# Nanobody variants against 4-carboxymuconolactone decarboxylase

Target, 4-carboxymuconolactone decarboxylase: MPPPKRDRWRETVDRDRRASSTLLRVTQGNSTDDRPTTRAERYEHGRAVFGAVNEAAPGAIAEALADVSPELEHQISAWAYGEMYARPHLEPRDRQLVTLGMLAALGGCEAQLDIHVGTALDVGLTPREIVEALLQSAVYCGFPRALNATAVAKEVFGRRGLLPVE

Starting nanobody, numbered sequentially along the chain: QVQLVESGGGLVQPGGSLRLSCAASGFTSDHVAMGWYRQAPGKQRELVARFASEDNINYADSVKGRFTISGDNAKNTVYLQMNSLKPEDTAVYYCNADEYDTERIFRYYDYWGQGTQVTVSS

All structures and binding outcomes described here are predictions, with no experimental measurements behind them.

## 1. Asn58Asp and Phe106Tyr

This variant combines Asn58Asp in the binder's CDR2 with Phe106Tyr in CDR3. The starting design has no reliable placement on the target, so neither original residue has assignable contacts. There is reason to expect that the pair makes binding weaker. The variant cannot be placed either, leaving the loss unexplained, and the starting sequence remains the working design.

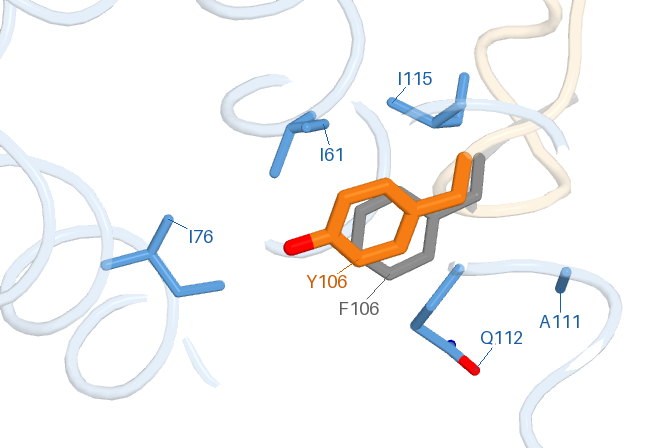
Phe106Tyr, with the old side chain in gray, the new one in orange and target residues, including Ile61, Ala111, Gln112 and Ile115, in blue. In every panel, a dashed line is a polar contact in that particular model; the text counts only contacts that most of the models share.

## 2. Phe27Ser and Arg50Gln

Phe27Ser removes an aromatic ring from CDR1, and Arg50Gln removes a positive charge from CDR2. Neither original residue has a defined partner. This variant is predicted to bind less tightly than the working design. Its binding mode is too uncertain to suggest why, and both changes are dropped.

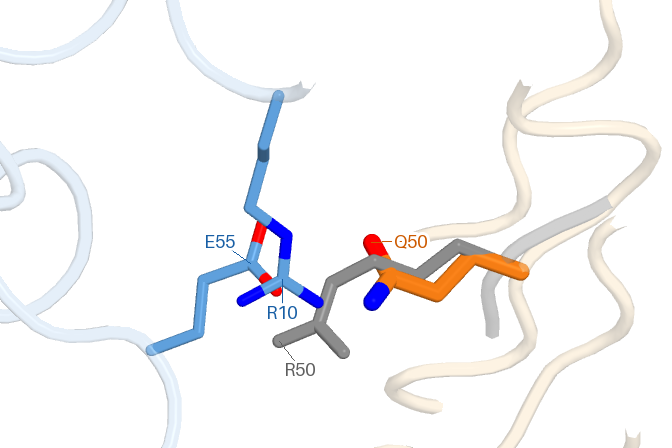
Arg50Gln with target Arg10 and Glu55, the earlier binder superposed on the variant's pose.

## 3. Glu54Asp and Asn56Thr

In CDR2, whose contacts are undefined, Glu54Asp shortens an acidic side chain and Asn56Thr replaces an amide with a branched alcohol. Computationally, the binder carrying both compares unfavorably with the working design. No dependable interface emerges to account for this, and neither change is kept.

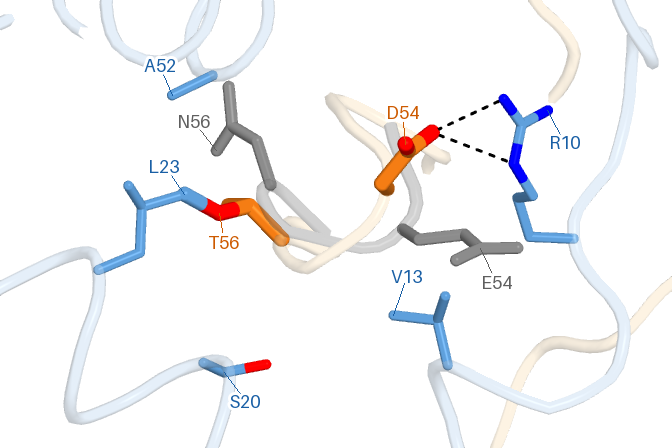
Asn56Thr and Glu54Asp with target Arg10, Val13, Ser20, Leu23 and Ala52, the earlier binder superposed on the variant's pose.

## 4. Asp55Thr

Asp55Thr removes a negative charge from CDR2, again at a position without assignable contacts. Once this change is made, the predicted interaction is strengthened. The binder now adopts a defined pose, in which Thr55 only grazes target Ala52. With so little contact, the benefit may come from losing the carboxylate or altering the loop's shape. The variant becomes the working design.

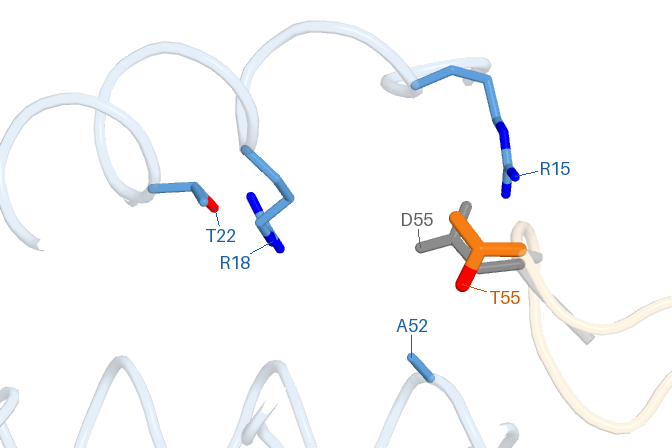
Asp55Thr with target Arg15, Arg18, Thr22 and Ala52.

## 5. Asp110His

Asp110His replaces a CDR3 aspartate that rests against target Arg159. There is reason to expect that this makes binding stronger. His110 lies against the same arginine, so the contacts do not explain the gain, although a flat ring may offer a better packing surface than a short carboxylate. The change is carried forward.

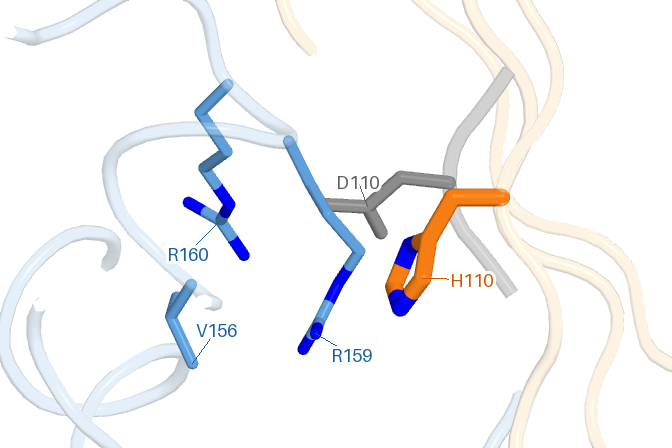
Asp110His with target Val156, Arg159 and Arg160.

## 6. Asp101Glu and Phe106Ile

Asp101Glu and Phe106Ile both fall in CDR3. Binder Asp101 only brushes target Ala60, whereas Phe106 sits against target Ile61, Ala111, Gln112 and Ile115. This variant is expected to bind far less tightly than the working design. It loses its defined pose and is discarded. Isoleucine plausibly cannot cover the largely nonpolar patch as the ring does, but the effects of the two changes cannot be separated.

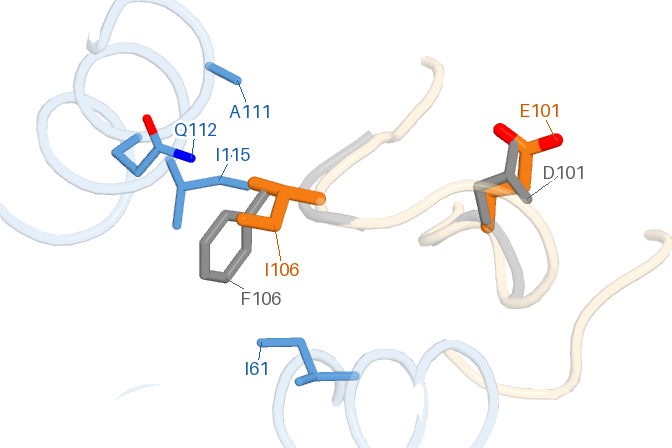
Phe106Ile and Asp101Glu with target Ile61, Ala111, Gln112 and Ile115.

## 7. Ala52Leu and Asp98Glu

Ala52Leu enlarges a CDR2 residue whose backbone hydrogen-bonds to that of target Glu55. Asp98Glu lengthens a CDR3 residue that scarcely reaches target Arg160. Computationally, the binder carrying both compares favorably with the working design.

Leu52 keeps the backbone bond and adds packing against target Asn54 and Asp122, while Glu98 forms a salt bridge with target Arg160. Greater reach at either position may outweigh the packing lost between binder Tyr37 and target Arg160, and between binder Phe106 and target Ile61. Both changes are retained.

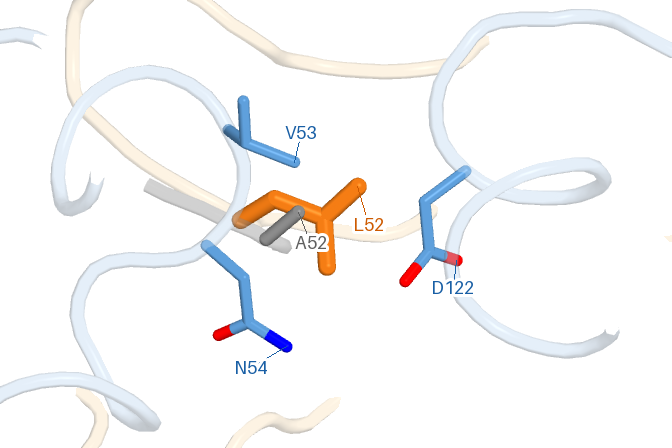
Ala52Leu with target Val53, Asn54 and Asp122.

## 8. His31Val and Thr55Gln

His31Val replaces a CDR1 histidine that lies along target Ala56, Gly59 and Ala60 and hydrogen-bonds to Glu63. Thr55Gln lengthens the CDR2 residue that grazes target Ala52. Once these changes are made, the modelled interaction is severely undermined. The binder can no longer be placed reliably, and the pair is rejected. Valine's inability to make the histidine's hydrogen bond is a likely factor, though Gln55 may also contribute.

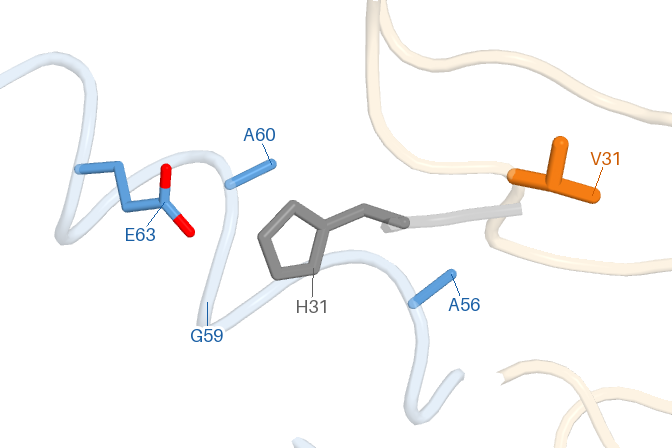
His31Val with target Ala56, Gly59, Ala60 and Glu63, the variant superposed on the earlier design's pose.

## 9. Ala33Ile and Asn56Leu

Ala33Ile enlarges a CDR1 residue in marginal contact with target Asn54 and Ala56. Asn56Leu removes a CDR2 amide that hydrogen-bonds to the backbone of target Val53 and Asp122. There is reason to expect that the pair makes binding stronger.

Ile33 now packs against target Asn54 and Ala56, and Leu56 against target Val53. Binder Arg50, Phe51 and Phe106 gain packing with target Asp122, Glu55 and Ile61, respectively. Binder Leu52 loses its packing with target Asn54, and His110 its bond to the backbone of target Arg159. A closer overall fit seems to compensate for the lost hydrogen bonds, though neither change can be credited individually. Both enter the working design.

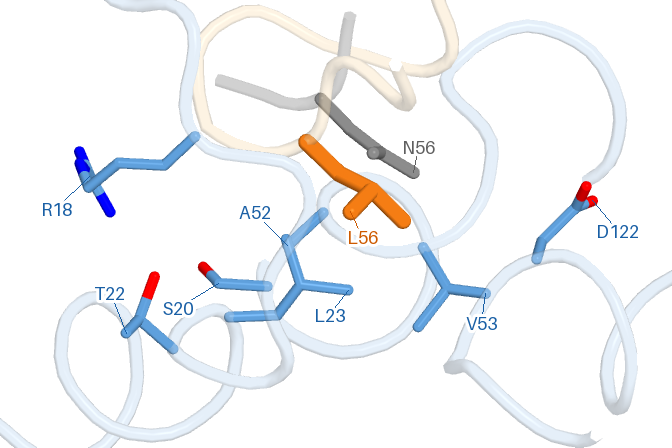
Asn56Leu with target residues including Leu23, Ala52, Val53 and Asp122.

## 10. Val32Ile and Tyr59Leu

Val32Ile alters a CDR1 residue that skims target Ala56, and Tyr59Leu a CDR2 residue with no persistent partner. This variant is predicted to bind about as tightly as the working design. Ile32 still skims target Ala56, and Leu59 just reaches target Val13 and Arg15. The pose shifts, bringing binder Ile69 against target Trp9 while binder Arg50 loses its packing with target Asp122. These effects may cancel, and neither change is adopted.

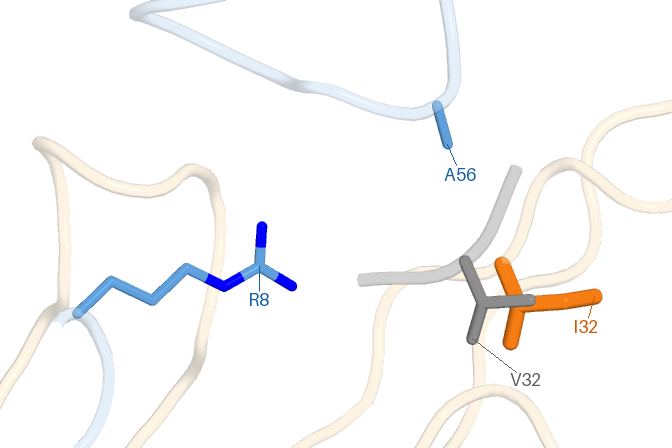
Val32Ile with target Arg8 and Ala56.

## 11. Tyr100Arg and Phe106His

Tyr100Arg replaces a CDR3 tyrosine that hydrogen-bonds to target Asn54 and covers Ala56, Ala57 and Ala60. Phe106His alters the ring lying against target Ile61, Ala111, Gln112 and Ile115. Computationally, this binder fares worse than the working design.

In a shifted pose, Arg100 keeps the alanine contacts but lacks the hydrogen bond, and His106 bonds to target Gln112 but leaves Ile61. Binder His31 gains packing with target Glu63, while binder Gln44 loses packing with target Pro164 and His110 loses its bond to target Arg159. The more polar replacements probably suit these largely nonpolar surfaces less well, although neither is tested alone. Both are dropped.

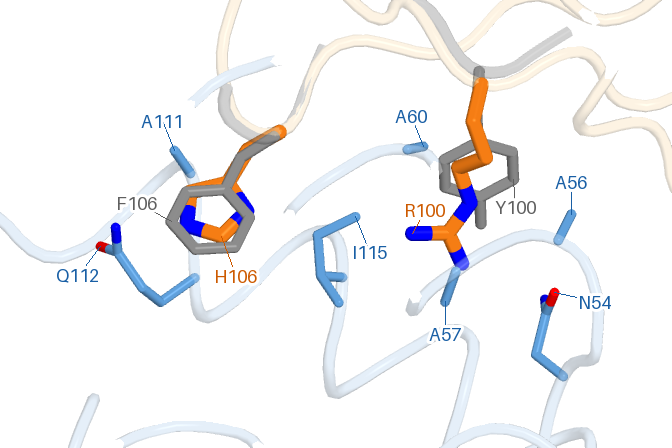
Tyr100Arg and Phe106His with target Asn54, Ala56, Ala57, Ala60, Ala111, Gln112 and Ile115.

## 12. Thr28Ser

Thr28Ser removes a methyl group from a CDR1 residue that makes no lasting target contact. Once this change is made, the predicted interaction is essentially preserved. Ser28 also lacks a stable partner, which probably accounts for the tolerance. The working design keeps threonine.

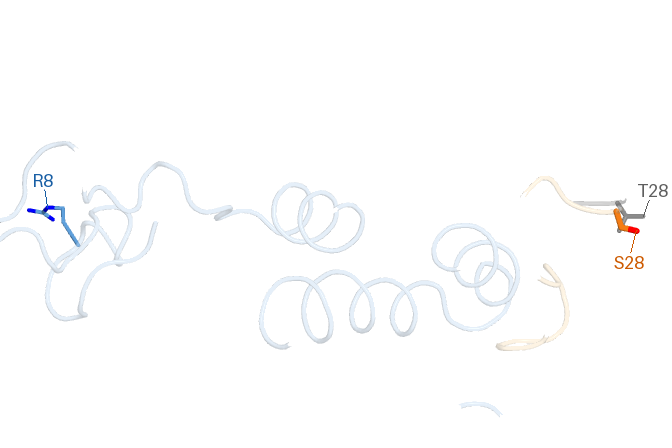
Thr28Ser with target Arg8.

## 13. Glu103Lys

Glu103Lys reverses the charge of a CDR3 residue that lightly touches target Ala64. There is reason to expect that this makes binding neither stronger nor weaker. Lys103 makes the same faint contact, suggesting that charge matters little here. The change is not carried forward.

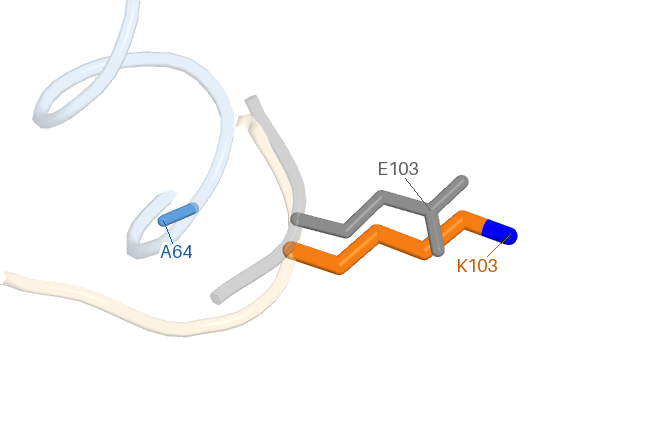
Glu103Lys with target Ala64.

## 14. Ile33Tyr and Glu103Arg

Ile33Tyr places a large ring where the CDR1 isoleucine meets target Asn54 and Ala56, and Glu103Arg reverses the CDR3 charge beside target Ala64. This variant is expected to bind much less tightly than the working design.

Tyr33 packs against target Asn54, Glu55 and Ala56 and hydrogen-bonds to the backbone of Glu55 and Ala56, while Arg103 only brushes target Ala64. Binder Glu54 gains a backbone hydrogen bond with target Glu55, but their negative charges now lie close together. Binder Arg50 and Leu56 lose their packing with target Asp122 and Val53, respectively. Because lysine is tolerated at position 103, the bulky tyrosine is the likelier cause, though it is not isolated. Neither change is kept.

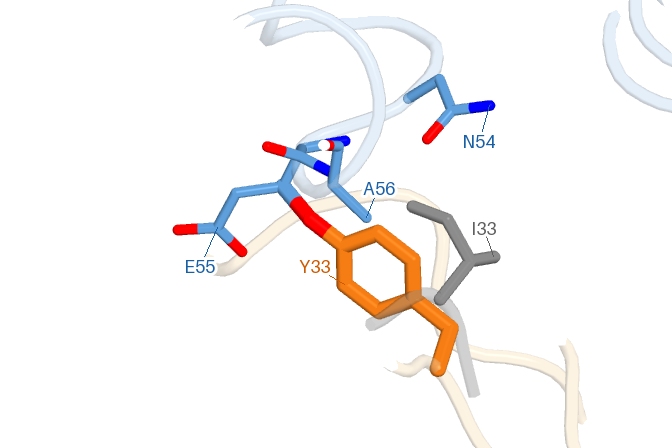
Ile33Tyr with target Asn54, Glu55 and Ala56.

## 15. Leu56Gly

Leu56Gly removes the CDR2 side chain that rests on target Val53. Computationally, the binder carrying it compares unfavorably with the working design. Gly56 has no consistent contact, the pose shifts, and binder Phe51 no longer packs against target Glu55. Lost hydrophobic contact and a more flexible loop are plausible causes. Leucine stays.

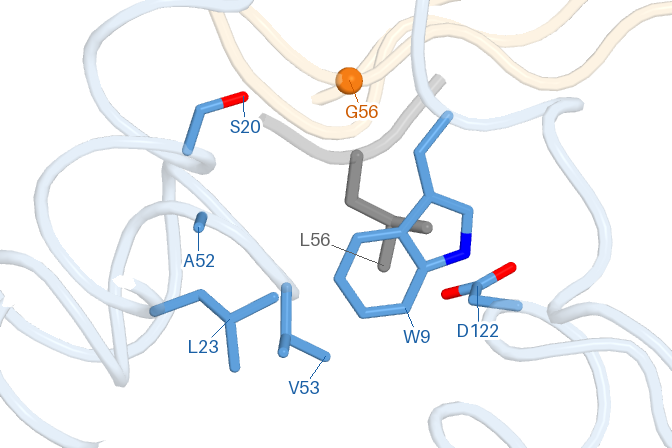
Leu56Gly with target residues including Leu23, Ala52, Val53 and Asp122.

## 16. Ile105Glu

Ile105Glu puts a carboxylate in place of a CDR3 isoleucine that nestles against target Ala64 and Leu65. Once this change is made, the predicted interaction is greatly weakened. No reliable pose remains, probably because these nonpolar residues cannot compensate a charged group for the water it sheds. The change is rejected.

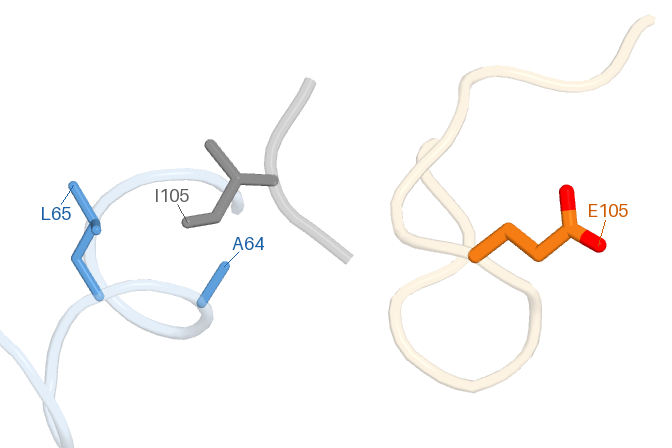
Ile105Glu with target Ala64 and Leu65, the variant superposed on the earlier design's pose.

## Final design and target preferences

The best design is variant 9, which carries Ala33Ile, Ala52Leu, Asp55Thr, Asn56Leu, Asp98Glu and Asp110His. It is predicted to bind far better than the starting nanobody, through a confidently modelled interface.

Final sequence: QVQLVESGGGLVQPGGSLRLSCAASGFTSDHVIMGWYRQAPGKQRELVARFLSETLINYADSVKGRFTISGDNAKNTVYLQMNSLKPEDTAVYYCNAEEYDTERIFRYYHYWGQGTQVTVSS

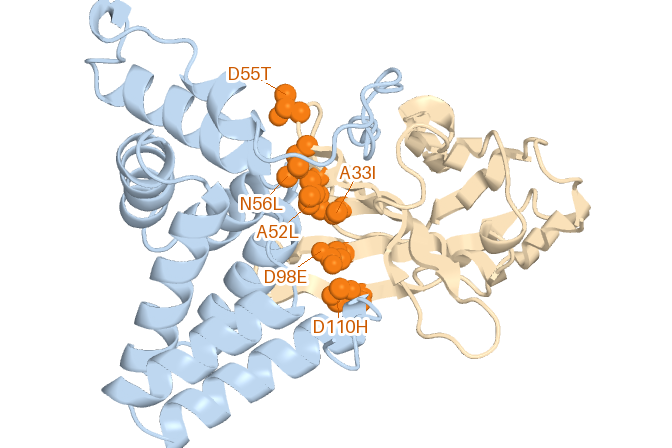
The final complex, with the target in pale blue, the binder in pale orange and side chains that differ from the start as orange spheres.

The predictions favor aromatic and aliphatic CDR3 side chains against the target's helices. Binder Tyr100 covers target Ala56, Ala57 and Ala60, Ile105 meets target Ala64 and Leu65, and Phe106 occupies the patch around target Ile61 and Ile115. They also favor medium-sized aliphatic residues at binder positions 33, 52 and 56, around target residues 53 to 56 and Asp122, and threonine over aspartate at binder position 55.

Polar contacts complete the modelled interface. Binder His31 bonds to target Glu63, Arg50 and Asn58 to target Asp122, Tyr108 to target Asp114 and Arg159, and His110 to target Arg159. Glutamate at binder position 98 can reach target Arg160. Single changes support the preferences at binder positions 55, 56, 105 and 110, whereas the others rest on paired changes or contacts alone. Binder positions 28 and 103 tolerate serine and lysine, respectively.

The predictions argue against a negative charge at binder position 105 and glycine at 56. Less directly, they disfavor replacing His31, Tyr100 or Phe106, or placing a bulky ring at 33, even one that adds hydrogen bonds.